Nanobody replacements against a bacterial SDR family oxidoreductase

The starting design was a nanobody modelled against a bacterial SDR family NAD(P)-dependent oxidoreductase, lying across a largely hydrophobic surface of helices and a strand. All structures and all gains, losses and ties in affinity described here were computational estimates, not measurements.

Target sequence: MESHLSSSGSSPNRRSRLFEMQSIARWFAQFKVNWRSQFAAIRAFAPLLKKSGDGLVVSISSIAAFTGIGSNIAYCAAKAGIDVMTKALARVLAPEVRVLAVSPGVVDTQFVSGRDSGFNEKVAASTPLARIGEVDDIAAAILACATLLGFSTGHIIQVDGGRAL

Starting nanobody, numbered sequentially: QVQLQESGGGLEQPGGSLRLSCATSGVNSSVLLMGWYRQAPGKQRELVATFNVLGNTNYADFVEGRFTISRDNAKNTVYLQMNGLRPEDTAVYYCHAFIFNLEFGVVPRYWGQGTQVTVSS

Structure prediction before any mutation:
Amino acid sequence: MESHLSSSGSSPNRRSRLFEMQSIARWFAQFKVNWRSQFAAIRAFAPLLKKSGDGLVVSISSIAAFTGIGSNIAYCAAKAGIDVMTKALARVLAPEVRVLAVSPGVVDTQFVSGRDSGFNEKVAASTPLARIGEVDDIAAAILACATLLGFSTGHIIQVDGGRAL
Amino acid sequence: QVQLQESGGGLEQPGGSLRLSCATSGVNSSVLLMGWYRQAPGKQRELVATFNVLGNTNYADFVEGRFTISRDNAKNTVYLQMNGLRPEDTAVYYCHAFIFNLEFGVVPRYWGQGTQVTVSS
């Protein structure tokens, strides 16, 4: 459950950021994303996003969307649907709402990481950045989309350490 | 469903202090970034301070070390401690958040209603 957020200086809030990191980790590990459910949710949120004055959608996809290598074929197909939907909705919701996606590779989550210690080393060996991904890598990408990538829309951002190369 | 509730504004003298609070309700999701903007009469809304999910803080240059943002994660509340207040700090202060919706993967942007801070000499 605990996630350690990177510190800027000596901030004590870094050490117990339960609701941010736990929620993201739980979402990533537990949430089974269906592109139809994502589309319906984005449609329902569109009025709020448009009125917010800098609306943003960031979907969680996967490198499985384009590699076809994932837990099962339906998962890969669902993630490919999210990628196409990201591009299509970016056109429809512009200019008020930016639409992006983040595509992780293999991410170490607390639900599986303690059971297979050799797995992380195998992933690291086959990943150009030489480590398994972490929940903080995904959180940082989403934060960058929200706060830094103001001229980006309709794009899928790989956060996989180069694994899909 | 998500609501931002500001409090703590008011009238103060130059050199005085105020503490603003922003509580979030209806959140079962991850707060990516939360903080404060302000808007003075005839001016554009401008960033004051933010705190993000990675634990980083960001302050506008005009703060000059006078304001401190802090967070109570257990209560999903962000505070702005405002010291050394100046007449130029007179503005409506808005709580602001990017919140990641866990069920649907969307990142709505939320604003509070605003709380007035007036510094008069």

Binder CDR1 and CDR2 rested on target helices around M21 and L143. CDR3 covered target W27, the helix bearing A41 and F45, and the strand from L56 to I60, while binder R109 formed a salt bridge with target D54.

Trial 1 made the CDR3 replacements G105A, V106I and P108T. The glycine had grazed the target strand, while the valine and proline lay against target F45. Predicted affinity increased, and this became the running best. In a shifted pose, binder A105 formed a backbone hydrogen bond with target V58, the isoleucine stayed on target F45, and the threonine had no steady partner. A less flexible residue at 105 may have favored strand pairing, though no replacement was tested alone.

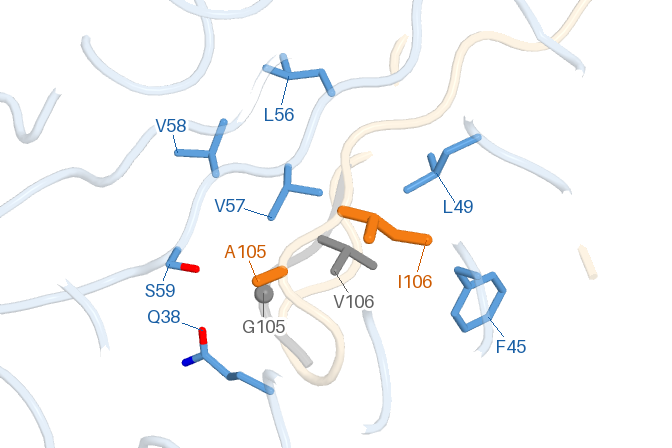
V106I and G105A near target F45 and V58, with old side chains gray, new ones orange and target residues blue. Here and below, any dashes link polar atoms that lie close in one sampled model; the text counts only contacts that most of the models share.

Trial 2 combined F104E, A105L and V107I. The phenylalanine had touched target A41 and F45, while the alanine and valine paired with the backbones of target V58 and L56. Predicted affinity decreased sharply. No reliable pose emerged, but added charge and bulk plausibly suited this nonpolar site poorly.

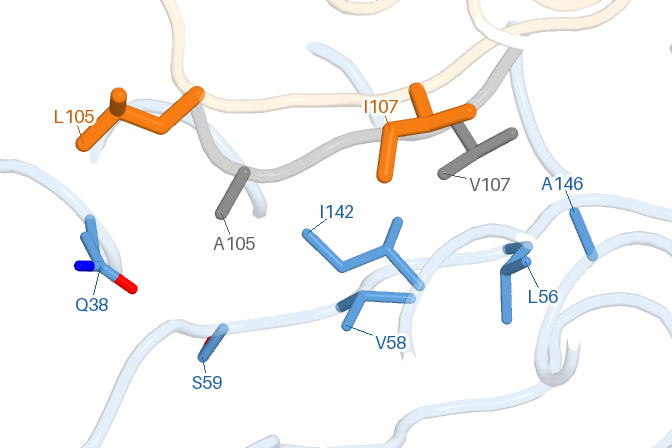
V107I and A105L, laid onto the earlier pose, near target L56 and V58.

Trial 3 tried F100T, F104Q and A105V. The two rings had covered target V58, I60 and I142, and target A41 and F45, respectively; the alanine bonded to the strand. Predicted affinity decreased. The valine kept that bond and reached target Q38 and I42, but both polar replacements made only glancing contact, suggesting lost hydrophobic packing.

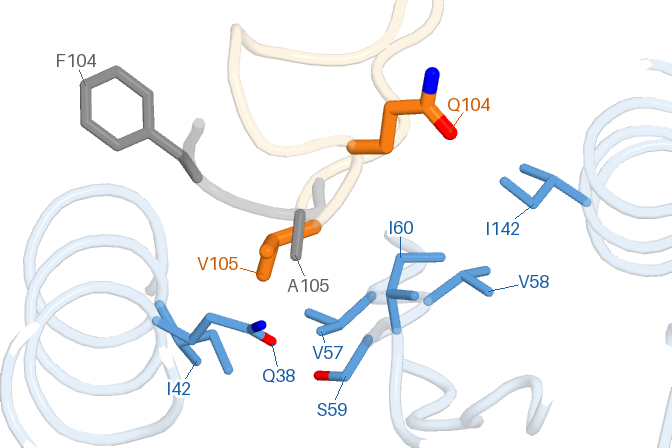
A105V and F104Q near target Q38, I42 and V58.

Trial 4 introduced L32I, F100V and R109Q. The leucine and phenylalanine had shared target I142, and the arginine paired with target D54. Predicted affinity was essentially unchanged, so the running best stayed. The pose shifted and binder V100 lacked steady contact, but the isoleucine added target L143, and the glutamine hydrogen-bonded to target S52 and the D54 backbone. Gains may have offset losses.

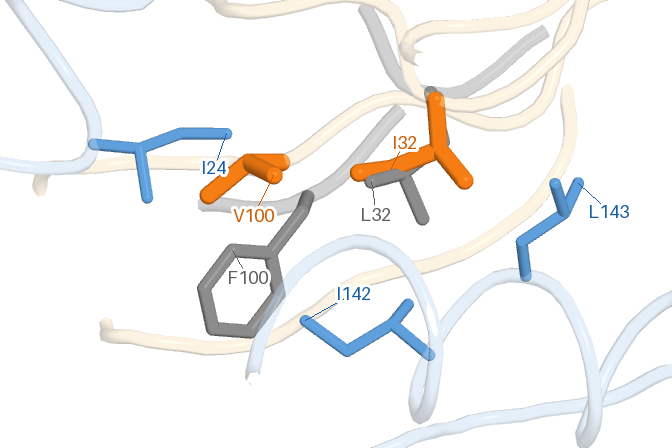
L32I and F100V near target I142 and L143, with the old binder laid onto the new pose.

Trial 5 made L32V and F100Y, both at contacts with target I142, and A105L opposite target V58. A decrease in predicted affinity followed. The valine added target L143, but the tyrosine moved to target W27, and the leucine left the strand for target F31 and Q38. Leucine was perhaps too large for the alanine's site.

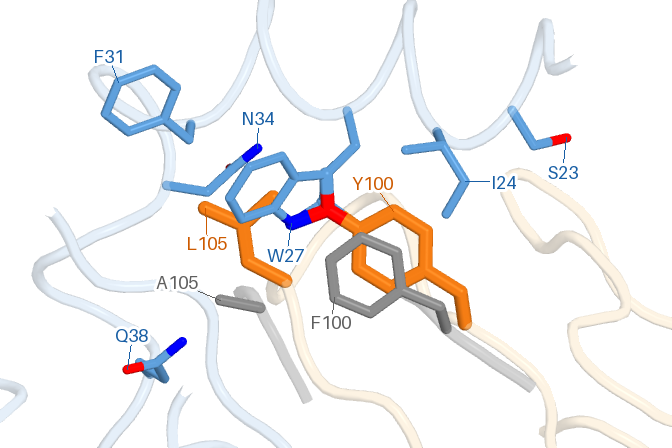
A105L and F100Y near target W27 and F31, with the old binder on the new pose.

Trial 6 brought L33I and N52D to residues touching target L143, and R109T to the partner of target D54. Predicted affinity decreased greatly. Both contacts with target L143 survived a shift in pose, but the salt bridge was gone. Since trial 4 had tolerated losing that bridge, the lack of substitute hydrogen bonds there, or a carboxylate beside leucine, may have mattered more.

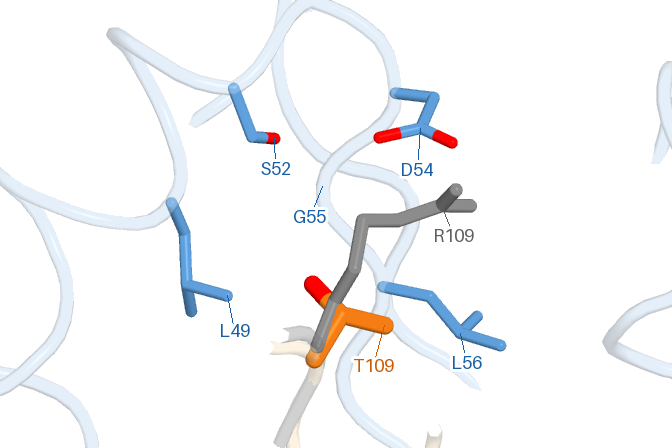
R109T near target S52 and D54, with the old binder on the new pose.

Trial 7 applied F104A and I106L to residues resting on target F45, and V107W to the partner of target L56. Predicted affinity decreased. The tryptophan paired with target V58 instead, the leucine moved to target Q38, I42 and V57, and the alanine made little contact. The bulky indole may have pushed the loop out of register.

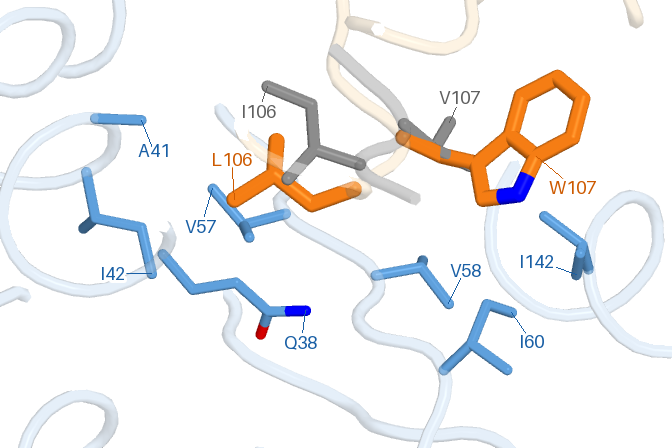
V107W and I106L near target I42, V58 and I60, with the old binder on the new pose.

Trial 8 tested L32V, L33F and A105G, whose predecessors had met target I142, L143 and V58, respectively. The result was a decrease in predicted affinity. In a shifted pose, both CDR1 residues gained helix contacts, but the glycine lost the strand hydrogen bond. As in the starting design, glycine may have been too flexible there.

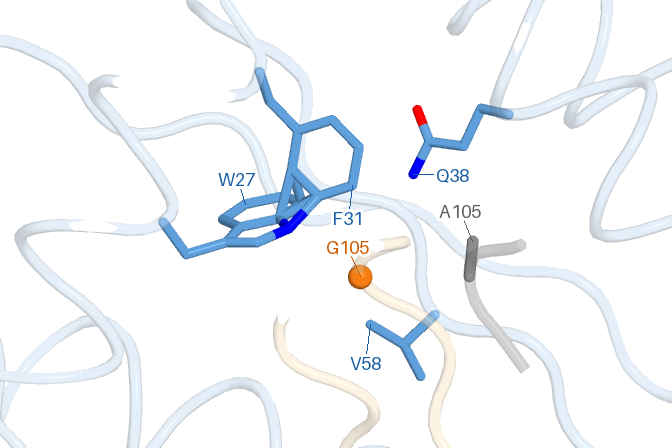
A105G near target Q38 and V58, with the old binder on the new pose.

Trial 9 combined L32F, V53F and F100I. The old leucine and phenylalanine had contacted target I142, and the valine had brushed target A139. Predicted affinity decreased steeply. Both new rings reached target A139, but the isoleucine moved to target I24 and W27, and binder L54 lost target D136 and A140. The added bulk probably displaced the binder along this helix.

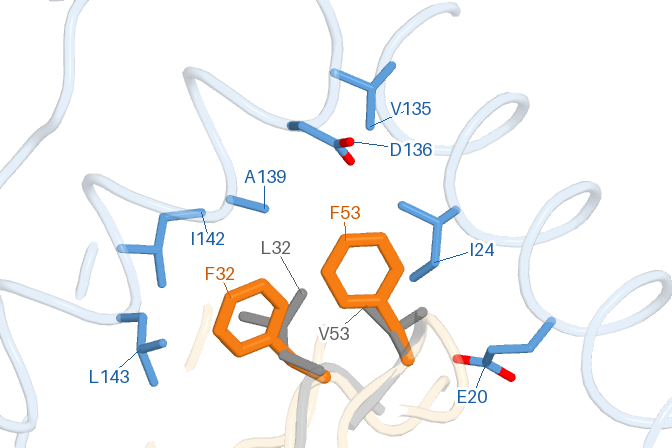
V53F and L32F near target I24, A139 and I142, with the old binder on the new pose.

Trial 10 made V53M, L54I and V107I. The CDR2 pair had sat by target D136, A139 and A140, and binder V107 against target L56. The decrease in predicted affinity was large. No pose was dependable, so contacts could not explain why such conservative replacements fared badly.

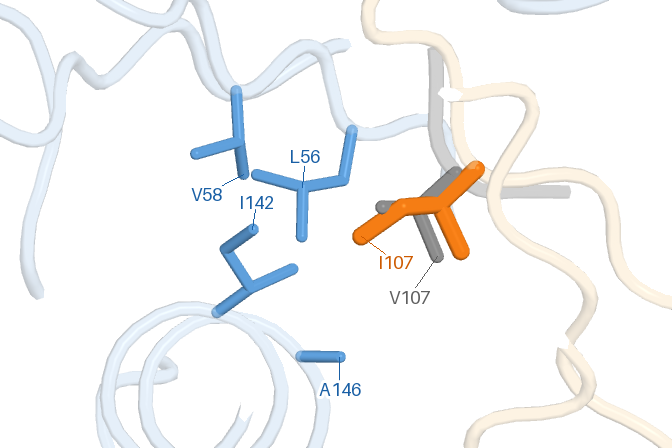
V107I near target L56, V58 and A146.

Trial 11 introduced L33D, F100V and R109N, at contacts with target L143, the V58 and I142 patch, and D54, respectively. Predicted affinity decreased markedly, and the binder's placement was uncertain. Valine at 100 had been tolerated in trial 4, making a charge beside target L143 a plausible cause.

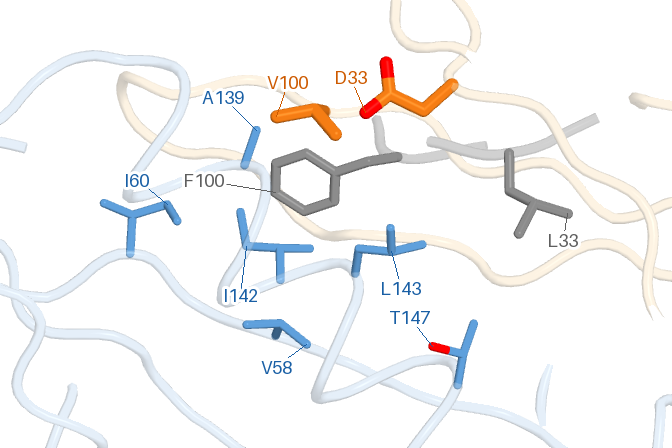
F100V and L33D near target V58, I142 and L143.

Trial 12 tried E103D, F104D and I106S. The glutamate had lacked a steady partner, while the other two leaned on target F45. Predicted affinity decreased. The binder adopted a different pose in which none of the new residues held a contact, probably because short polar groups offered little to the target's aromatic ring.

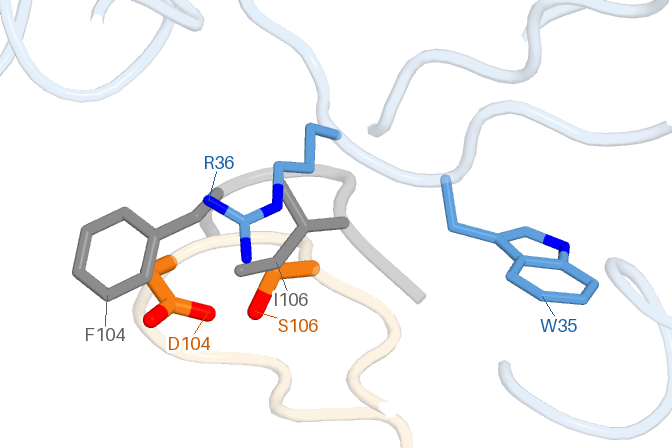
F104D and I106S with target W35 and R36, with the old binder on the new pose.

Trial 13 made F100T, F104V and V107I, where the old residues had touched target V58, F45 and L56, respectively, among others. Predicted affinity decreased. The pose shifted, with the isoleucine still paired to the strand and the valine on target Q38 and A41, but the threonine had no lasting contact. Removing both rings may have cost too much packing.

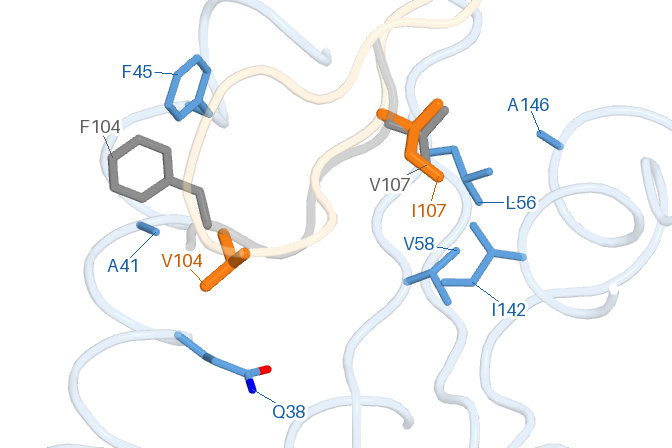
V107I and F104V near target A41, L56 and V58.

Trial 14 combined L32E, L54G and I106L. The two original leucines had lain along target D136, A140 and I142, and the isoleucine on target F45. Predicted affinity decreased substantially. Binder L106 still reached target F45 as the strand pairing slid, but the glutamate and glycine were disengaged. Losing both hydrophobic anchors on the helix was the likely cost.

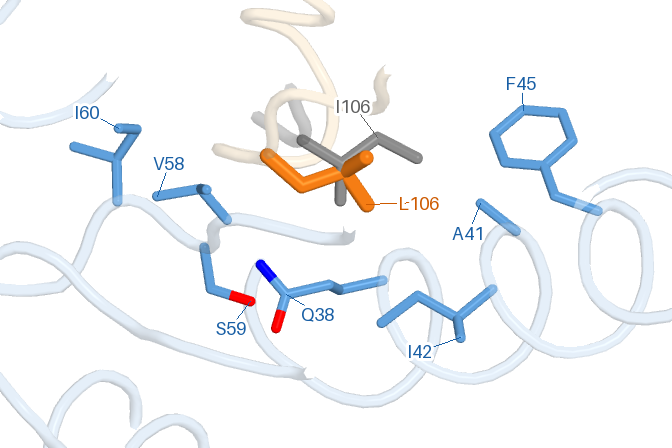
I106L near target Q38, I42 and F45, with the old binder on the new pose.

Trial 15 tested V53S, F104D and A105L, at residues that had skimmed target A139, covered target A41 and F45, and bonded to target V58. A large decrease in predicted affinity resulted, without a trustworthy pose. As in trial 2, an acid next to a bulky residue may have disrupted the fit of CDR3.

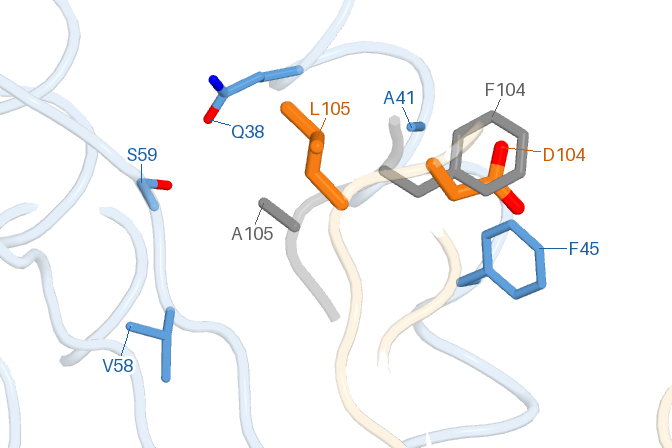
A105L and F104D, laid onto the earlier pose, near target A41, F45 and V58.

Trial 16 introduced L32A, V53L and L54R, whose predecessors had faced the target helix from D136 to I142. Predicted affinity decreased strongly. The binder could not be placed with confidence; any attraction between arginine and target D136 presumably failed to repay the lost leucine packing.

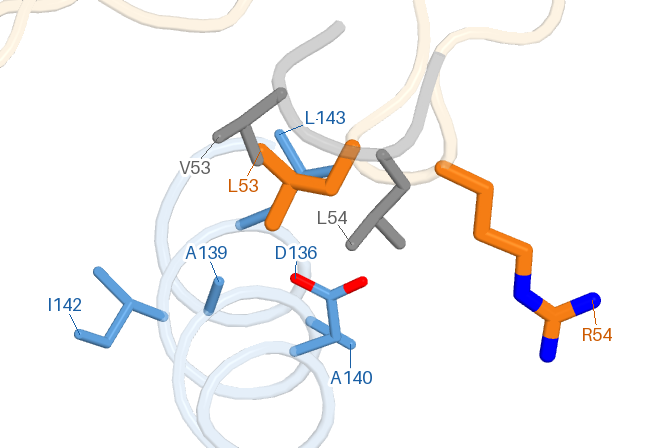
L54R and V53L, laid onto the earlier pose, near target D136, A139 and A140.

Trial 17 made F100L, A105L and V107I, all at residues that had engaged the target strand. Predicted affinity decreased. In a shifted pose, both leucines turned to target W27, and the isoleucine moved to target V58 and I142. Binder positions 105 and 107 lost their backbone bonds, again suggesting that leucine at 105 hindered pairing.

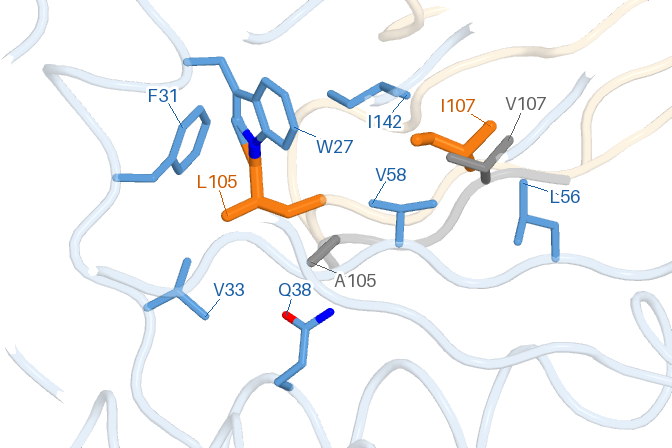
V107I and A105L near target W27, F31 and V58, with the old binder on the new pose.

Trial 18 combined F100Y, F104T and I106L. Binder F100 had rested on target V58, I60 and I142, and the other two shared target F45. Predicted affinity increased, making this the running best. The tyrosine kept target V58 and I142 and added a hydrogen bond to the V58 backbone. The threonine touched target A41, and the leucine spanned target F45 and L49. Together these probably outweighed losing the ring at 104. Unlike in trial 5, the tyrosine was accompanied by alanine at 105, which may have let it stay by the strand.

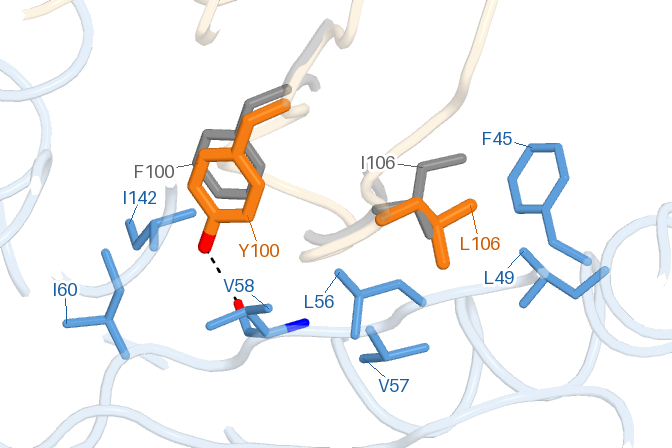
F100Y and I106L near target F45, L49 and V58, with the old binder on the new pose.

The trial 18 design was the overall best, carrying F100Y, F104T, G105A, V106L and P108T. Its modelled interface was confident, and predicted affinity had increased greatly over the start.

Final sequence: QVQLQESGGGLEQPGGSLRLSCATSGVNSSVLLMGWYRQAPGKQRELVATFNVLGNTNYADFVEGRFTISRDNAKNTVYLQMNGLRPEDTAVYYCHAFIYNLETALVTRYWGQGTQVTVSS

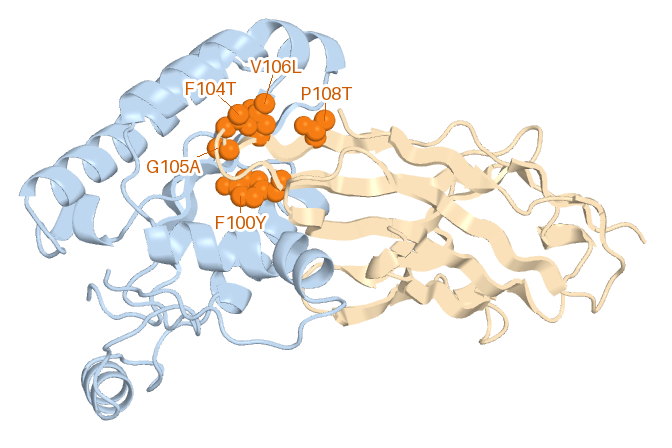
The whole final complex, with the target pale blue, the binder pale orange and side chains differing from the start as orange spheres.

The predictions favored a CDR3 paired along the target strand, with a small alanine at binder 105 opposite target V58 and valine at binder 107 opposite target L56. Around that pairing they favored an aromatic residue at binder 100, best a tyrosine able to hydrogen-bond to the strand, and an aliphatic one at binder 106 against target F45. Binder 104 could be threonine in that setting. Leucines at binder 32, 33 and 54 covered the target helix from D136 to L143, and binder 109 suited a long polar side chain reaching target D54. Although replacements always came in groups, the predictions argued against glycine or larger residues than alanine at binder 105, extra bulk at 53 or 107, and charges at 32, 33, 52, 54 or 104.